# Changes to a minibinder against a TubC docking domain protein

The target is the TubC N-terminal docking domain-containing protein from Planctomycetia.

Target sequence: MTARELLDELDRLRVRIVVEGGNTILRPEKGSNVAARMKQLEPDLARHRSELLELAGSDRWDQGWAVRRMAAADAAVAASGVPGTDPEVQAAVEQVLACHAERDRGGLEEWCQVIEQVVRDPKRRRRP

Starting binder: MERYPFSRRERRRARRFLRDAYAVLGPEAGINLYINWFYHRYRRRPGGRPISREEFLLLLALSR

Folding the sequences together gives this model.
């Protein structure tokens, strides 16, 4: 099992990778029953510890989704006829970029939705 | 010995974004996303003149 596949499995199980004091701690969601599966994964977790720490501490473990989500918002702008230089579009793009840099999945989704809303109804930028 | 209008932190964020876009979308679509989104941020510096997309790509290539 590769480190990428292992990260995907942990994500499916709702197990977070937490780095405390240079140590990697696996934190399951409260009430989840994953102990048996986690025991099966222990050899792979040990083998890939350094790579898991690197991937968990970078955008790479969320990167596929994040990039495709931003590409979808960009496609909405292109399809709308609203120019990409539109001030409201650019303001929302800056927030998405900040969320990407901070690995904020929820914020990235929210601000990508703002981009899509702005270009879907440009007149909403100006209210009487 | 190039002087960029961006801080070292901003350049690191831009390189990381481009790397991610390349890896997920491939070079053509990835560069397009990067330009569409990062180029306009680049143009917003106080006192900075607008630069062309070609100039931006050249500056990025030289910064590596």

All structures here are computed models of the two proteins together, and every outcome is predicted from them rather than measured.

## Helix 2 and the target's Q90 and L97

Binder residue R44 rests against target Q90, so what does R44Y do? Predicted binding is reduced, and the starting design remains the parent, the best design so far. The variant has no reliable placement, but tyrosine may lack the flexibility and positive charge that suit a surface near the target's acidic E94.

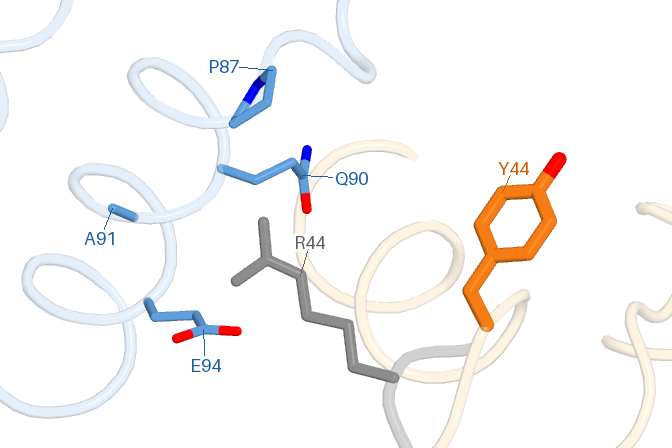
R44Y laid onto the parent's pose, with the old side chain gray, the new one orange, and target P87, Q90, A91 and E94 blue. Only one of the repeated predictions is pictured each time, with dashes for its possible hydrogen bonds; only those that persist from model to model count as bonds in the text.

Binder R41 only grazes target Q90, E94 and L97; how does R41L fare? It scores below the parent. Its contacts are uncertain, though losing a positive charge near target E94 could matter even without close packing.

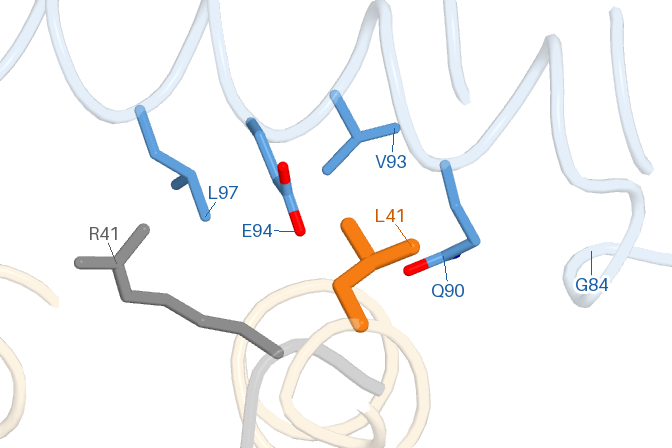
R41L on the parent's pose, near target Q90, E94 and L97.

What follows from L33A with W37S, when both old residues touch target M70 and D74, and W37 also hydrogen-bonds to D74 and meets A73, V93, V96, L97 and I115? The modelled interface deteriorates sharply, leaving no dependable pose. Two small side chains probably leave this largely hydrophobic patch unfilled, although their effects cannot be separated.

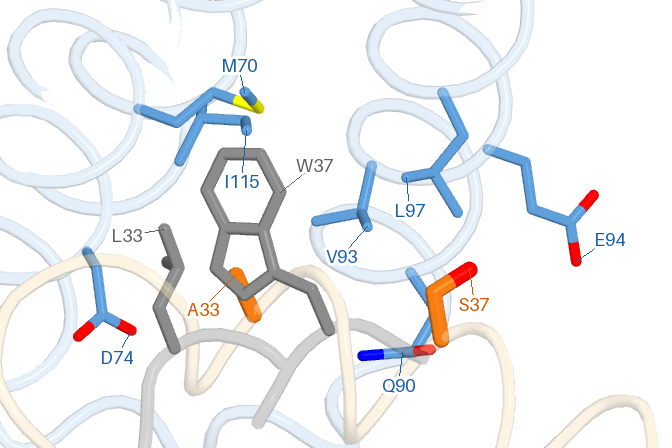
W37S and L33A with target M70, D74, V93, L97 and I115.

How does R41H compare, putting a ring where arginine brushes target Q90, E94 and L97? It comes out far behind in the prediction and cannot be placed with confidence. Like leucine, histidine is shorter than arginine and usually uncharged, which may account for both losses, though not for their different sizes.

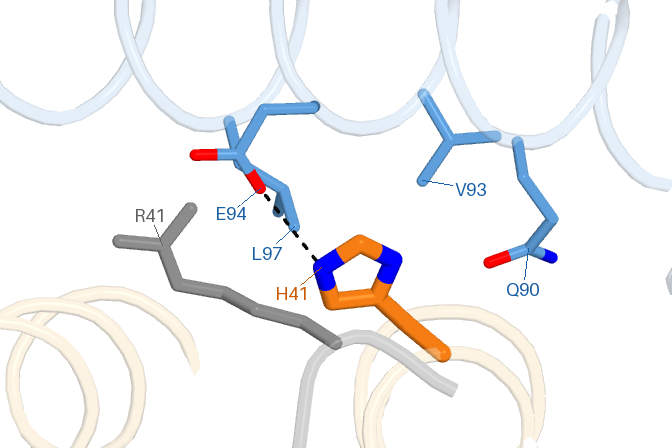
R41H beside target Q90, V93, E94 and L97.

Binder F38 lies against target L97, and R44 against Q90; what happens with F38A and R44M? The pair is less likely to bind, by the model. No clear pose emerges, and lost aromatic packing, lost charge or both could be responsible.

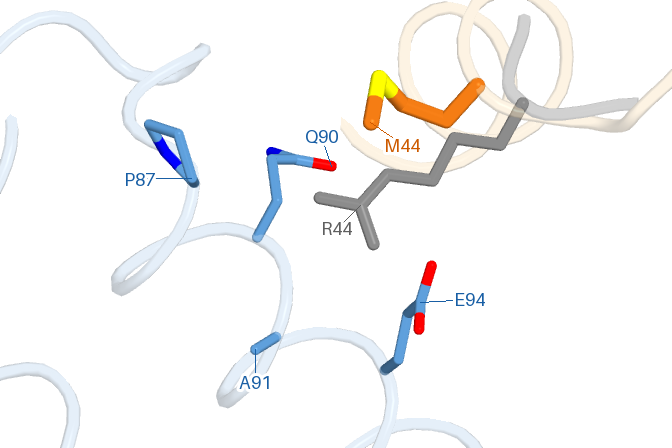
R44M on the parent's pose, near target P87, Q90 and E94.

## Helix 1 arginines and polar contacts on helix 2

What if R16A, at a helix 1 residue that just reaches target A101, accompanies R44A, at the contact with target Q90? Predicted binding is reduced, and the new contacts are unresolved. Tyrosine, methionine and alanine variants at binder position 44 have all lost ground, suggesting a preference for arginine, though only tyrosine is tested alone.

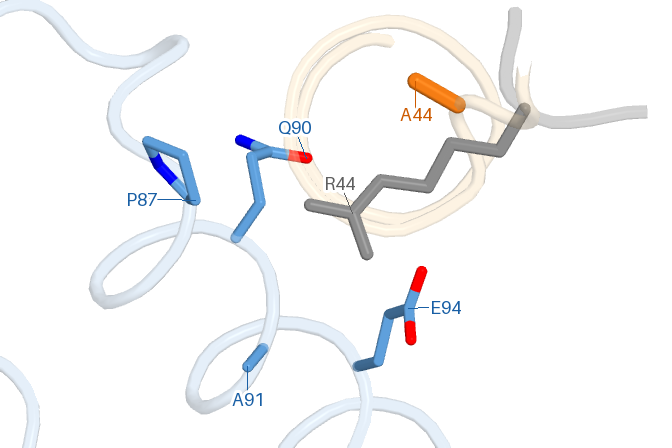
R44A on the parent's pose, near target P87, Q90 and E94.

On helix 1, R13 touches target A101 and V24 sits against target G64 and V67; how do R13H and V24R fare together? They score below the parent, without a trustworthy pose. Arginine may be too long and polar for valine's small nonpolar site, while histidine gives up reach and charge.

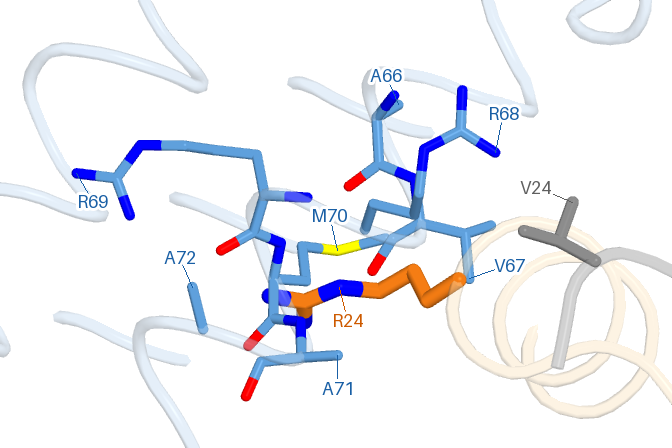
V24R on the parent's pose, near target V67, R68 and A71.

What comes of R16I with N36F, where binder R16 skims target A101 and N36 hydrogen-bonds to target D74? The modelled interface deteriorates. The binder's placement is uncertain, but phenylalanine cannot supply asparagine's hydrogen bond, and losing the arginine may also contribute.

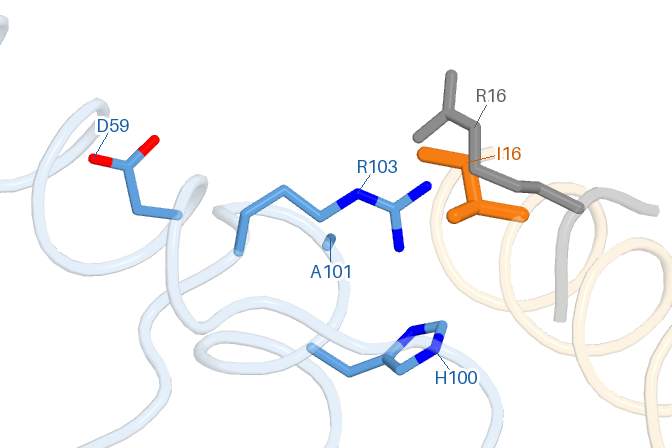
R16I with target D59, H100, A101 and R103.

Binder H40, in helix 2, leans on target Q90; what does H40P do? Predicted binding is greatly improved, and this variant becomes the parent. P40 keeps the contact with target Q90 and adds T85, while binder W37 loses touch with target A73. Proline often disrupts helices, but here its compact, rigid ring may set a local shape that suits the target.

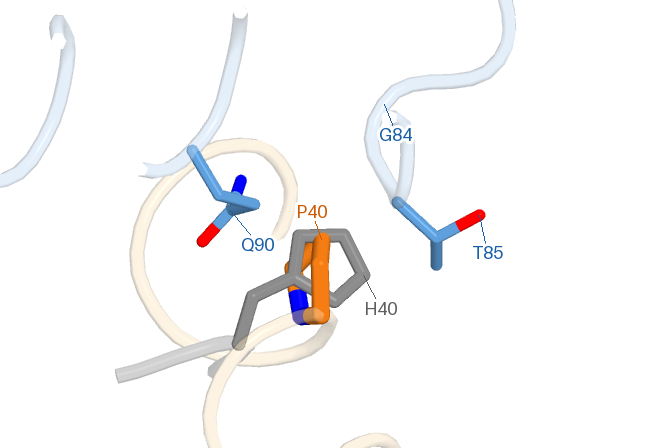
H40P beside target G84, T85 and Q90.

## Helix 1 and the target's Q63 and H100

What is the effect of F17M with D20E, given that binder F17 contacts target M70, L97 and H100, while D20 touches target Q63 and hydrogen-bonds to H100? This trial scores far below the new parent and yields no reliable complex. Methionine may fill the aromatic ring's space poorly, but this pairing alone cannot assign the loss.

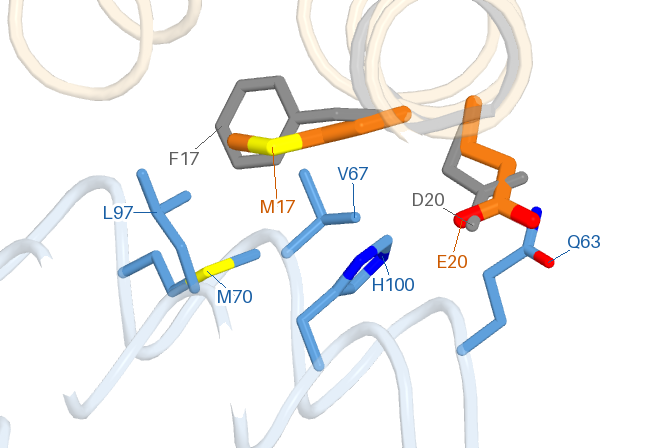
D20E and F17M on the parent's pose, with target Q63, M70, L97 and H100.

How does the design respond to D20Q, at the contact with target Q63 and H100, plus W37G, at the residue spanning target D74 and the hydrophobic patch? It is much less likely to bind, by the model. Its pose is unsettled, but as with serine, removing the tryptophan ring probably empties the patch. Glycine may also loosen the helix, and glutamine's share is unknown.

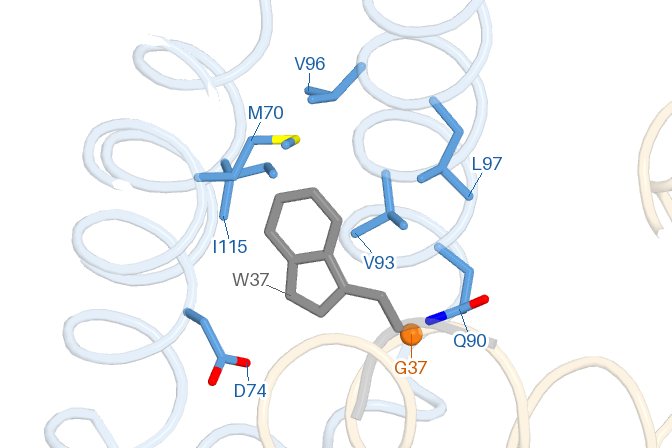
W37G on the parent's pose, with target M70, D74, V93, V96, L97 and I115.

What happens when D20E, again facing target Q63 and H100, is paired with G48A, in a binder loop with no lasting target contact? The modelled interface improves, and both changes pass into the parent. E20 keeps the old contacts and adds a hydrogen bond to target W61, while A48 still has no steady partner. Binder R16 gains contact with target R103, and P40 loses target T85. Glutamate's extra reach is a plausible cause, though neither change is isolated.

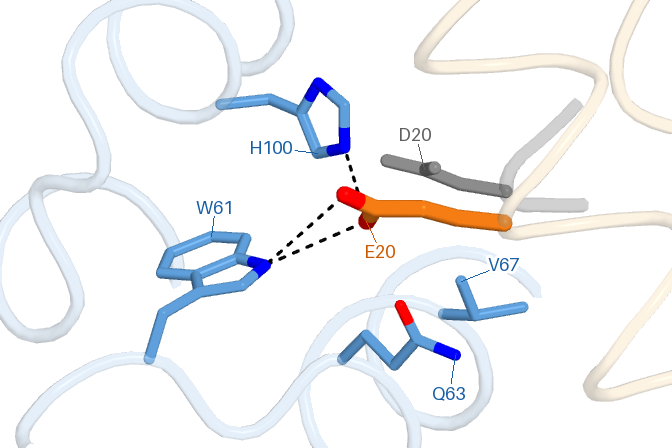
D20E with target W61, Q63, V67 and H100.

Binder F17 meets target M70, L97 and H100, and L33 meets target M70 and D74; how do F17M and L33I compare? They come out far behind in the prediction. M17 retains only target M70, and I33 touches target A71 and D74. Binder P40 picks up target G84 and T85, but binder R16, E20 and V24 lose their links to target R103, W61 and R68, respectively. Both trials containing F17M suffer large losses, which suggests that the ring matters without proving it.

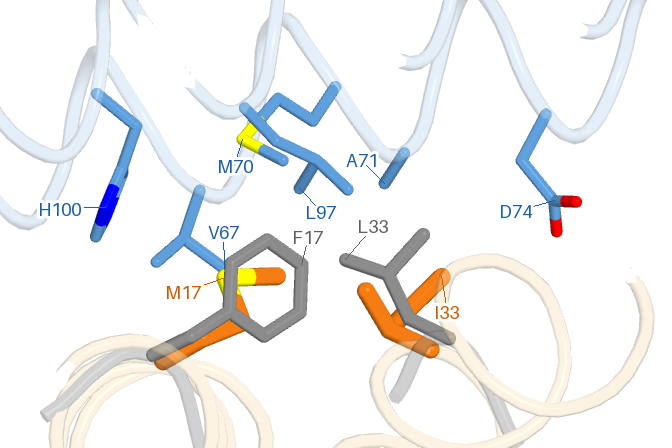
L33I and F17M with target M70, A71, D74, L97 and H100.

What about A21L and A23E, at binder alanines that lightly brush target V67 and Q63, respectively? Predicted binding is greatly reduced. L21 settles against target V67, and E23 finds no stable partner. Binder R13 loses target A101, while R16 loses both its packing with target H100 and its hydrogen bond to that residue's backbone. The added bulk may shift helix 1, although the new charge could also contribute.

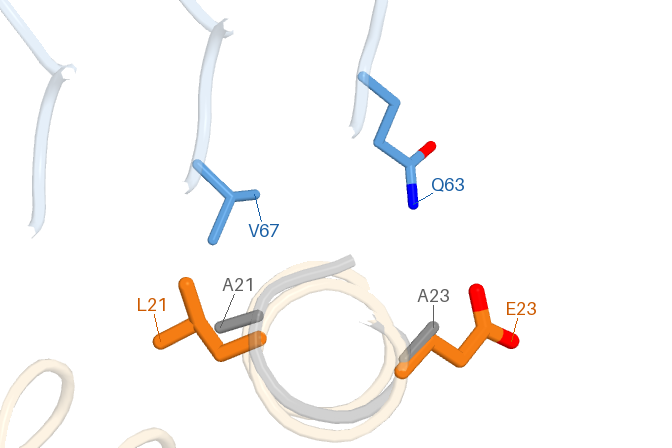
A21L and A23E beside target Q63 and V67.

Binder R13 now touches target A101 and forms a salt bridge with E102, while E20 touches target Q63 and hydrogen-bonds to W61 and H100; what do R13V and E20W bring? The modelled interface deteriorates severely, with no dependable placement. Valine cannot form the salt bridge, and tryptophan cannot accept hydrogen bonds as glutamate does, so either change could be costly.

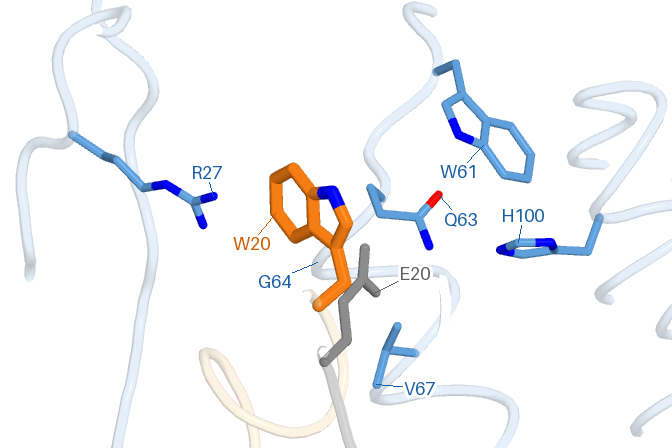
E20W with target W61, Q63, V67 and H100.

## Packing against the target's Q90, L97 and V67

How do F38L and P40A fare, where binder F38 rests on target L97 and P40 on target Q90? The variant scores far below the parent. Its contacts cannot be read reliably, but leucine may cover target L97 less well, and alanine may undo a shape set by proline.

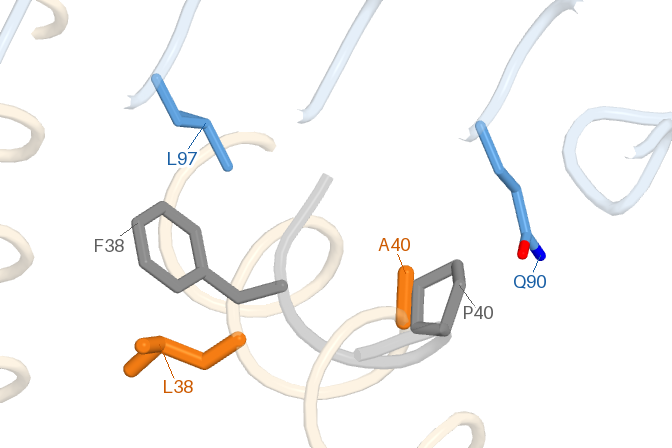
P40A and F38L on the parent's pose, with target Q90 and L97.

Binder V24 now nestles among target Q63, G64, V67 and R68; what does V24T do? Predicted binding is essentially unchanged, and the parent keeps valine. T24 touches only target G64 and V67, so a similar small, branched shape seems sufficient even with a hydroxyl group.

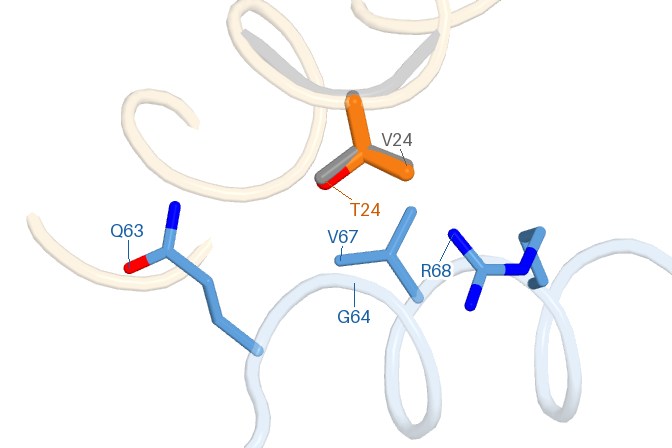
V24T with target Q63, G64, V67 and R68.

## The whole interface

The best design carries H40P, D20E and G48A. It comes out far ahead of the start in the prediction, with a confidently modelled interface.

Final binder: MERYPFSRRERRRARRFLREAYAVLGPEAGINLYINWFYPRYRRRPGARPISREEFLLLLALSR

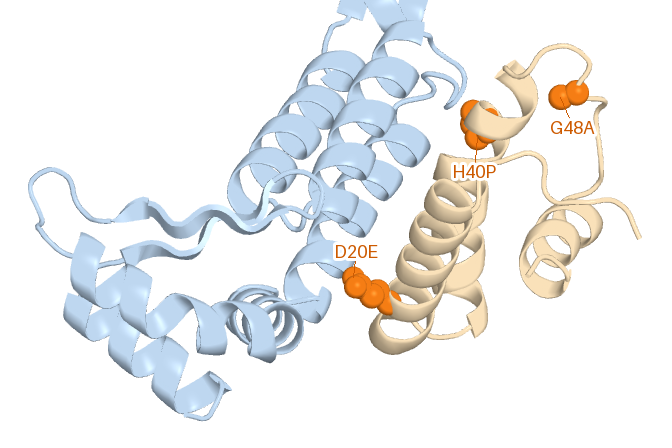
The final complex, with the target pale blue, the binder pale orange, and the side chains changed by D20E, H40P and G48A as orange spheres.

The predictions favor a binder with an aromatic centre. W37 covers target M70, V93, V96, L97 and I115 and hydrogen-bonds to D74, while F17 and F38 also meet target L97. Smaller nonpolar side chains extend this surface, with binder V24 and L25 on target V67 and L33 on target M70. Threonine is tolerated at binder position 24, and proline is strongly preferred to histidine at position 40.

Around that centre, the models favor polar side chains that can reach their partners. Binder E20 hydrogen-bonds to target W61 and H100, N36 to target D74, and R16 to the backbone of target H100 and A101. Binder R13 pairs with target E102, while R41 and R44 both form salt bridges with target E94.

The predictions argue against replacing binder R41 or R44, even where the initial contact looks slight. On the less direct evidence of paired changes, they also disfavor shrinking the aromatic residues, removing R13 or R16, or adding bulk at binder positions 21, 23, 24 and 36.